Researcher: The surface this nanobody covers is mostly helical, with a stretch of strand and loop alongside. It belongs to a RelE/ParE family toxin of a type II toxin-antitoxin system from the Terrabacteria group.

The target is: MYEIIFYDTADGKCPVQDFLDSLDSKFLAKTLRTIDLLETNGPLLREPYSKPLENGIFELRTKHGSDINRVFYFFIIGQKIILTNGIIKKTNKTPKSAIDLAKKYKTDYEWRHRNEQL

The starting binder is: QVQLQESGGGLEQPGGSLRLSCATSGVTGTILAQGWYRQAPGKQRELVATFFLYGRAVYADFVEGRFTISRDNAKNTVYLQMNGLRPEDTAVYYCHASIISRATDKIEDYWGQGTQVTVSS

A model of the two together, with the target as the first chain:
């Protein structure tokens, strides 16, 4: 089992929480079930639910009707998964701006937590 | 049937401490948020602290760092550690949970019976 952690910005905002709050309850329910799969399977989670991107960033995918949401995440030491941000797109391509934001959040998280162990 | 059971209220001196607990049973879905509200006589019920799914916590401004919310996932229980108590903290404290139902995928709100906290003047 992996521990799911939401990334917080330095000023206390939580992009993934804000994203989940924007979903209707059925889409939210499906998204939570997909996060449960990530929590259970960790790095073993495969397509169609998870796709590796770049720089250690992965995307978690949830489909609801014609909509697909994507939640970006990365692994850290101690069987922990940090969720950074989420988007909804109807296209198959993940926009570069969303991936770049996830990289920025990963860098910020690693810097601010650089003195934490286990 | 979802039930929230509160405990830990009582009478305390200014500057003292209390620890409230709220155990949740009968859940057939996912707890999205669980926390504490309070209501003093003649006042509206107000948020004190909320613990969100995956560990994020939010506090009302009047808490001023004196209270800490925490969760024991194994027991489905949240705690409110209340330090530096003041007479104005006197109220009935209610546990609240927001739960998304597995059967309906609807978000439903549940409340405990309340526990009295009294801080002498």

Modeller: All structures and binding outcomes here are computed estimates, and none has been measured. Numbering runs sequentially along each chain, without an antibody scheme.

Researcher: The first candidate has I100Y, D105E, K106L and I107F in the binder's CDR3 loop. Ile100 rests on target Ser25, Leu28 and Ala29. Asp105 touches target Ser25, Lys26 and Ala29 and forms a salt bridge with Arg33. Lys106 grazes Ser25, and Ile107 leans on it. Would you expect these mutations to loosen the hold?

Modeller: Yes, the predicted hold is far looser, with no reliable pose. Larger side chains may crowd the helix, but no single mutation can be blamed.

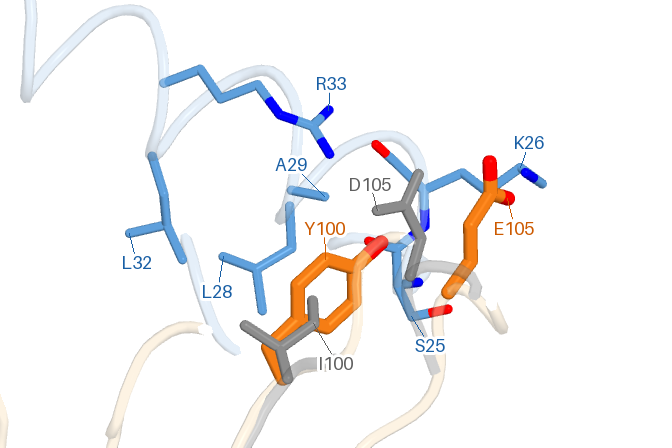
I100Y and D105E overlaid on the earlier pose near target Ser25, Ala29 and Arg33, with old side chains gray, new ones orange and target residues blue. The close-ups each come from a single predicted structure, whose polar contacts are dashed; the discussion ignores those that don't recur across predictions.

Researcher: Binder Tyr54, in CDR2, lies against target Ile4, Phe6 and Ile35. What is the expected outcome of Y54L?

Modeller: Probably greatly diminished binding, with no clear placement. Leucine may lack the reach this site needs, despite being hydrophobic.

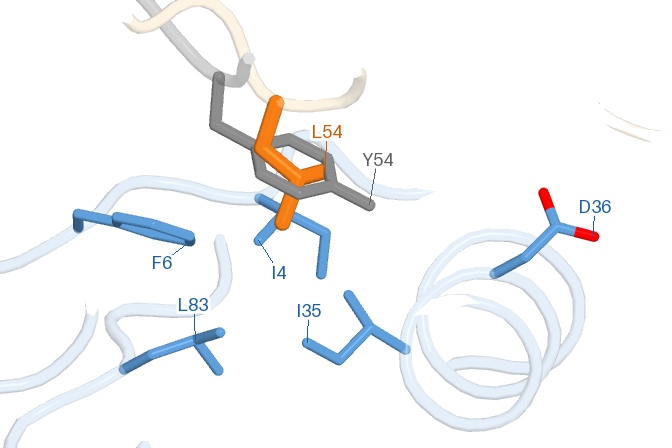
Y54L near target Ile4, Phe6 and Ile35.

Researcher: Would A33S, F52G, Y54K and D109N together mature affinity? Tyr54 covers that same patch, binder Phe52 touches target Gln17, and Ala33 and Asp109 make no lasting contact.

Modeller: Yes, predicted affinity improves, making this the best design so far. Lys54 keeps Ile4 and Phe6 and adds a salt bridge to target Glu39. Gly52 loses Gln17, while binder Leu53 and Arg56 gain contact with Phe6. Lysine plausibly suits a greasy patch with an acidic rim, though its contribution isn't isolated.

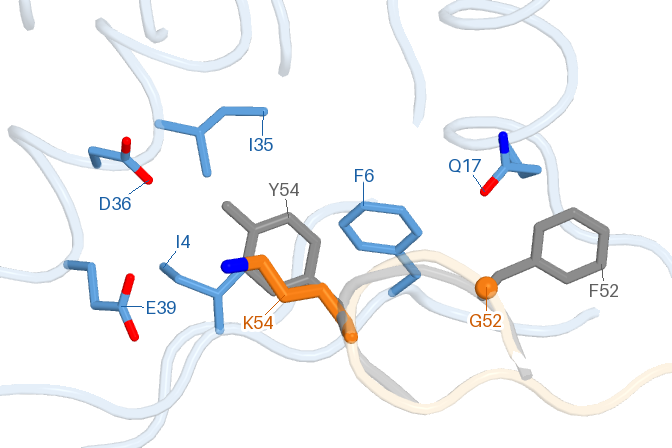
Y54K and F52G near target Phe6, Gln17 and Glu39.

Researcher: Building on that design, would you expect I107G, which removes a side chain resting on target Ser25, to loosen the hold?

Modeller: Yes, the modelled hold loosens, so Ile107 stays. Glycine only brushes Ser25, suggesting that the lost packing matters.

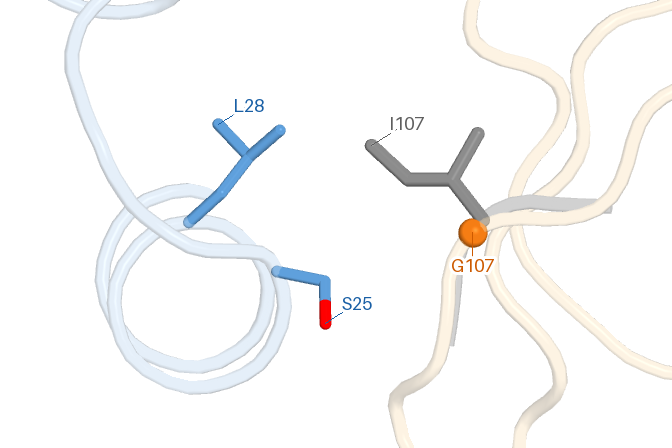
I107G near target Ser25 and Leu28.

Researcher: What is the expected outcome of L53M, R56Q and I107V? Leu53 touches target Phe6 and Leu32, Arg56 lies against target Phe6 and Cys14 while pairing with Asp8, and Ile107 meets Ser25.

Modeller: Probably much weaker binding, and no dependable pose emerges. Glutamine lacks the charge for the Asp8 salt bridge, which is one possible cause.

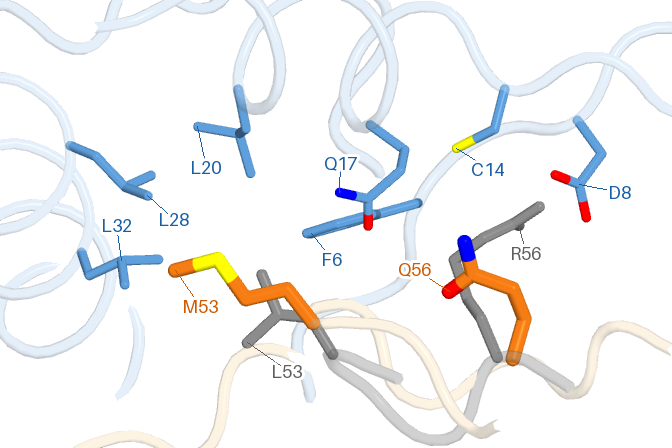
L53M and R56Q overlaid on the earlier pose near target Phe6, Asp8 and Cys14.

Researcher: Would T30K, L53P, R56Q and I107V mature affinity? They alter those same three positions plus Thr30, in CDR1, which skims target Leu32.

Modeller: No, predicted affinity erodes sharply, leaving no trustworthy pose. The arginine is again missing, and proline may also distort CDR2.

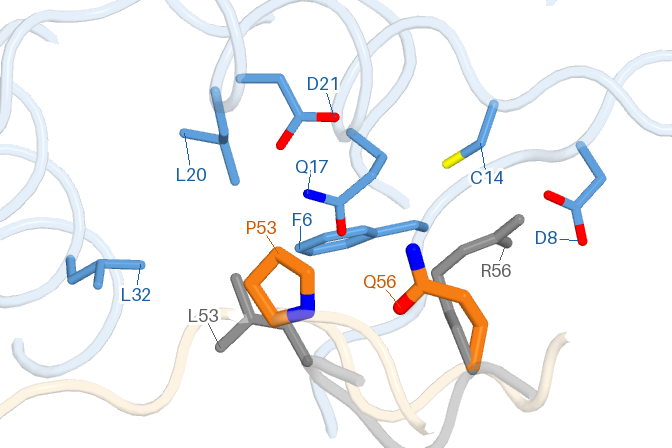
R56Q and L53P overlaid on the earlier pose near target Phe6, Asp8 and Leu32.

Researcher: Binder Leu32 touches target Leu28, while Lys54 and Arg56 pair with target Glu39 and Asp8. Would you expect L32K, K54H and R56E to loosen the hold?

Modeller: No, the predicted hold is about unchanged, but the binder sits differently. Lys32 meets target Leu32 and bridges to Asp36. His54 touches target Ser25 and Ala29, hydrogen bonding to the Ser25 backbone, and Glu56 grazes target Arg33. These contacts may offset the lost ones. The mutations aren't kept.

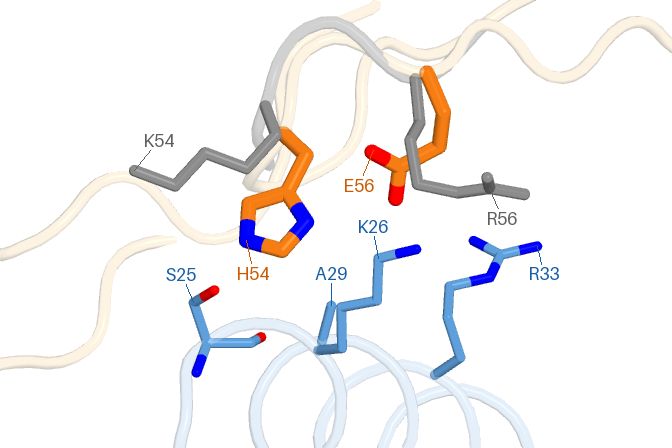
K54H and R56E near target Ser25, Ala29 and Arg33, with the old binder overlaid on the new pose.

Researcher: What is the expected outcome of K54S, R56Q and I100R? They replace both CDR2 salt-bridge partners and the isoleucine on target Ser25, Leu28 and Ala29.

Modeller: Probably far poorer binding, without a settled pose. Besides removing the bridges, this could put a positive charge on a nonpolar spot near target Arg33.

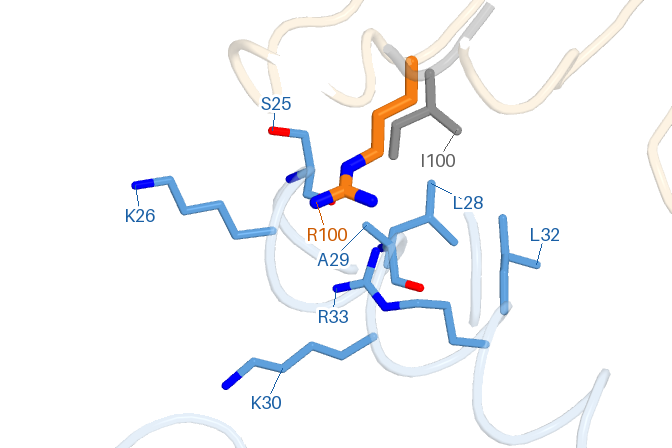
I100R overlaid on the earlier pose near target Leu28, Ala29 and Arg33.

Researcher: Would I100L alone, at that same helical spot, be an affinity-maturing change?

Modeller: No, computed affinity stays roughly flat, and Ile100 remains. Leucine touches the same three residues, as befits its similar size and chemistry.

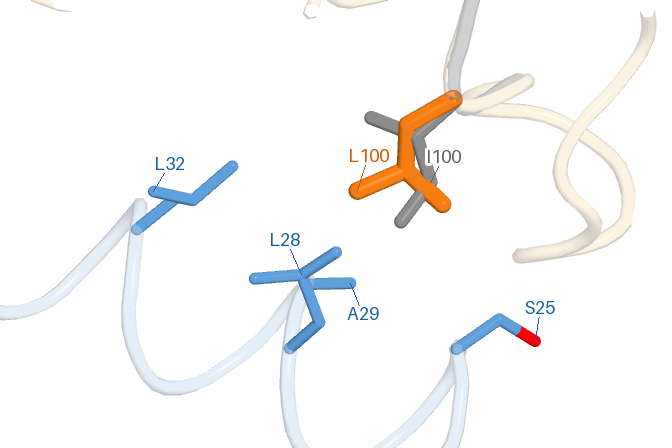
I100L near target Ser25, Leu28 and Ala29.

Researcher: Would you expect K54Y, R56G and I100L to loosen the hold? The old residues contact target Glu39, Asp8 and Leu28, respectively, among others.

Modeller: Yes, it is predicted to loosen greatly, and the placement is uncertain. Since I100L alone is tolerated, the CDR2 mutations, which remove two positive charges, are the likelier cause.

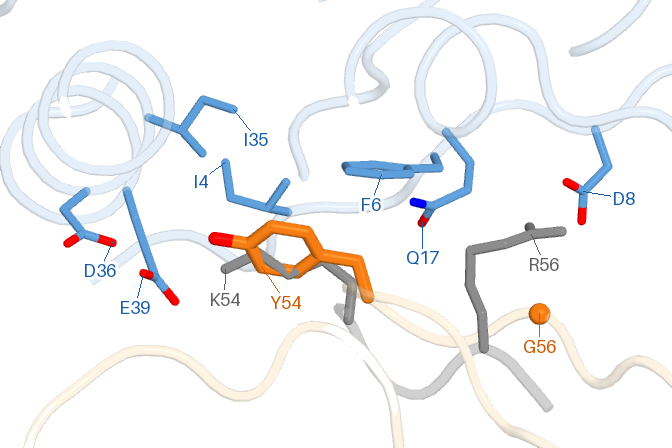
K54Y and R56G near target Phe6, Asp8 and Glu39.

Researcher: What is the expected outcome of L53V, K54S, I100P and D105T? Leu53 and Lys54 share target Phe6, while Ile100 and Asp105 share target Ala29.

Modeller: Probably severely diminished binding, with no credible pose. Target Glu39 and Arg33 lose their charged partners and proline may bend CDR3, but these effects can't be separated.

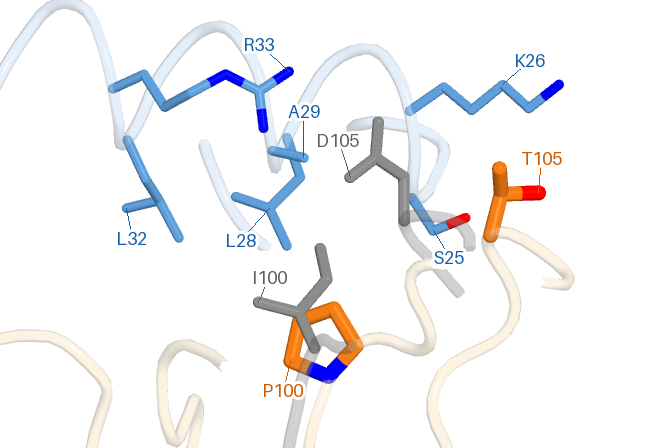
D105T and I100P overlaid on the earlier pose near target Ala29 and Arg33.

Researcher: Would L32V, shortening the binder leucine that touches target Leu28, mature affinity?

Modeller: No, predicted affinity falls steeply, and no convincing pose remains. Valine may fall short of Leu28, or its branching near the backbone may disturb CDR1.

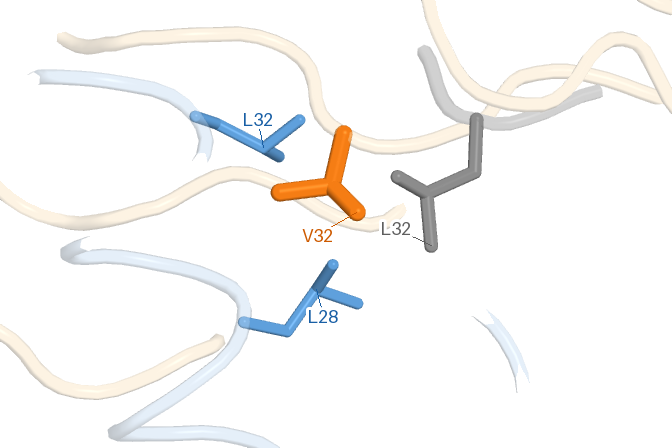
Binder L32V near target Leu28 and Leu32.

Researcher: Would you expect T28I, G52D, K54Y and N109D to loosen the hold? Of the old residues, only Lys54 has steady contacts, with target Ile4, Phe6 and Glu39.

Modeller: Yes, the computed hold is much looser, with the pose unresolved. Losing the Glu39 bridge may contribute, but the starting binder accommodates Tyr54, so the other mutations may matter too.

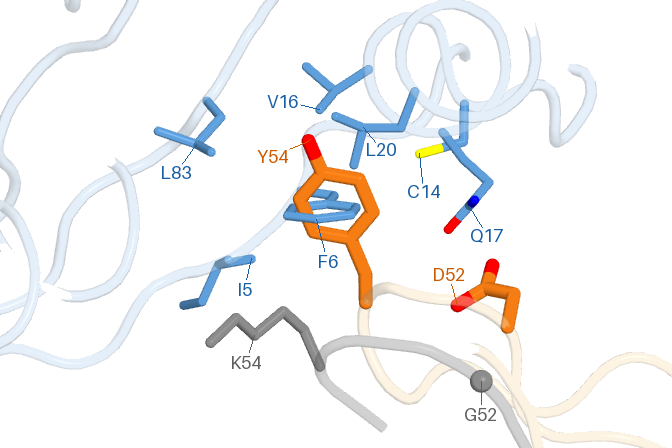
K54Y and G52D overlaid on the earlier pose near target Phe6, Cys14 and Gln17.

Researcher: Binder Ala57, in CDR2, has no regular contact with the target. What is the expected outcome of A57I?

Modeller: Probably improved binding, and this becomes the best design so far. Ile57 makes no steady contact either, so the contacts don't explain the gain.

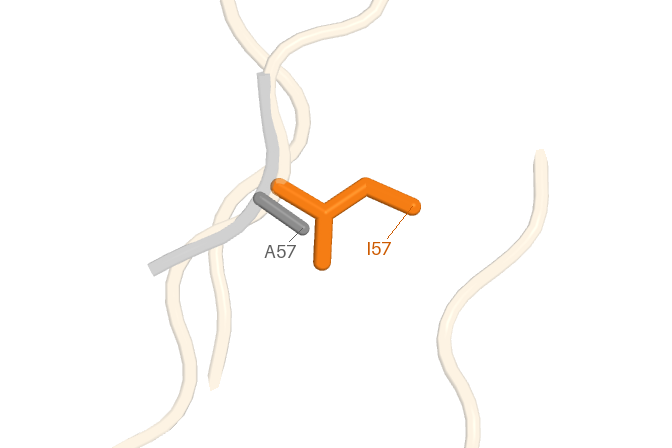
A57I, with no target residue close enough to draw.

Researcher: With Ile57 in place, would K54Q, T104R and D105E mature affinity? Lys54 pairs with target Glu39, Thr104 brushes target Lys26, and Asp105 pairs with target Arg33.

Modeller: No, modelled affinity erodes badly, with no reliable pose. Glutamine gives up a salt bridge, and glutamate may be too long for Asp105's niche, though neither effect is isolated.

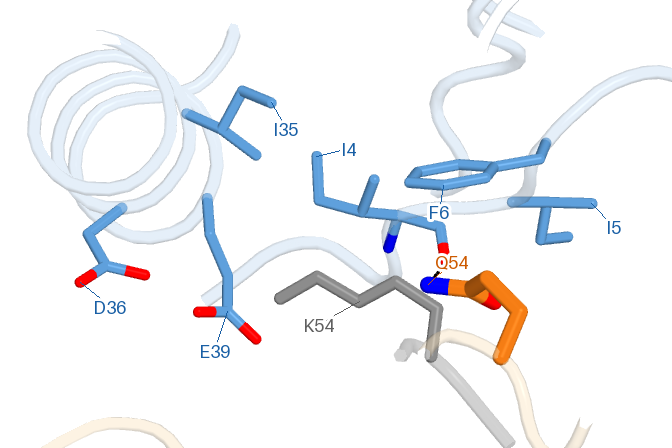
K54Q near target Ile4, Phe6 and Glu39.

Researcher: Would you expect V58K, I100L and S101L to loosen the hold? Ile100 now rests on target Leu28 and Ala29, while Val58 and Ser101 have no persistent contacts.

Modeller: No, the predicted hold tightens, and all three are kept. Leu100 retains both contacts, Lys58 and Leu101 add no steady ones, and binder Leu53 loses target Leu32. I100L makes little difference in the earlier design, which hints at the other two, but the contacts offer no explanation.

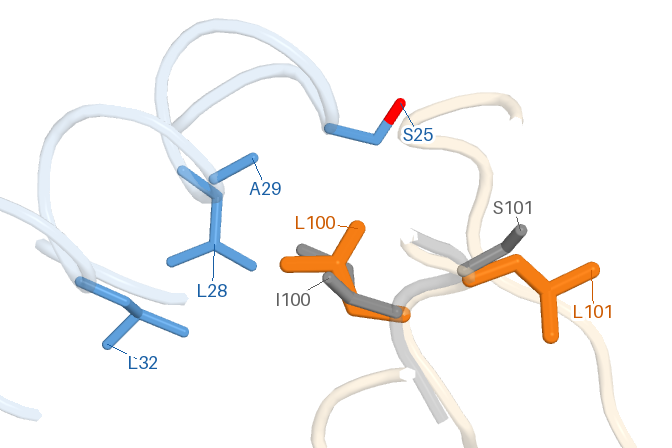
I100L and S101L near target Leu28 and Ala29.

Researcher: Which design is best overall?

Modeller: That last candidate, predicted to bind far better than the start, with a confidently modelled interface. It carries A33S, F52G, Y54K, A57I, V58K, I100L, S101L and D109N.

Its sequence is: QVQLQESGGGLEQPGGSLRLSCATSGVTGTILSQGWYRQAPGKQRELVATFGLKGRIKYADFVEGRFTISRDNAKNTVYLQMNGLRPEDTAVYYCHASILLRATDKIENYWGQGTQVTVSS

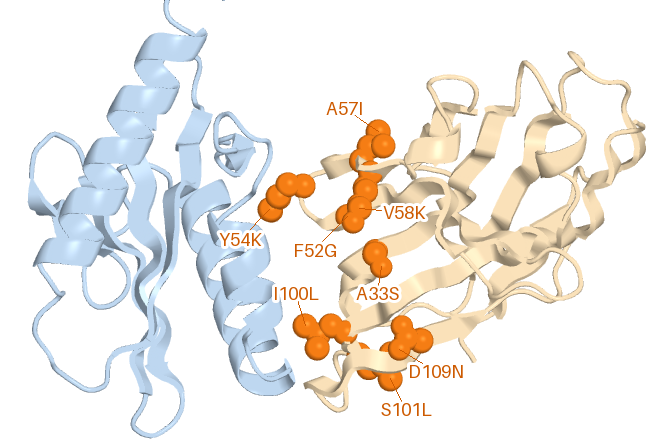
The final complex, with the target pale blue, the binder pale orange and side chains that differ from the start as orange spheres.

Researcher: What does this target want from a binder?

Modeller: The predictions favor hydrophobic packing bordered by salt bridges. In CDR2, that means Leu53 on target Phe6, with long, positive Lys54 and Arg56 sharing that ring and reaching target Glu39 and Asp8. Along the target helix, they favor binder Leu32 against Leu28, leucine or isoleucine at binder position 100 over Leu28 and Ala29, and binder Ile107 against Ser25. The binder's short, acidic Asp105 pairs with target Arg33 and makes a backbone hydrogen bond to Ser25.

They argue against Y54L, L32V and I107G, each unfavorable alone. Removing the salt-bridging charges also looks risky: those candidates all carry several mutations, but every one fares far worse except the one that shifts pose. Positions without steady contacts, such as 57, are still worth exploring.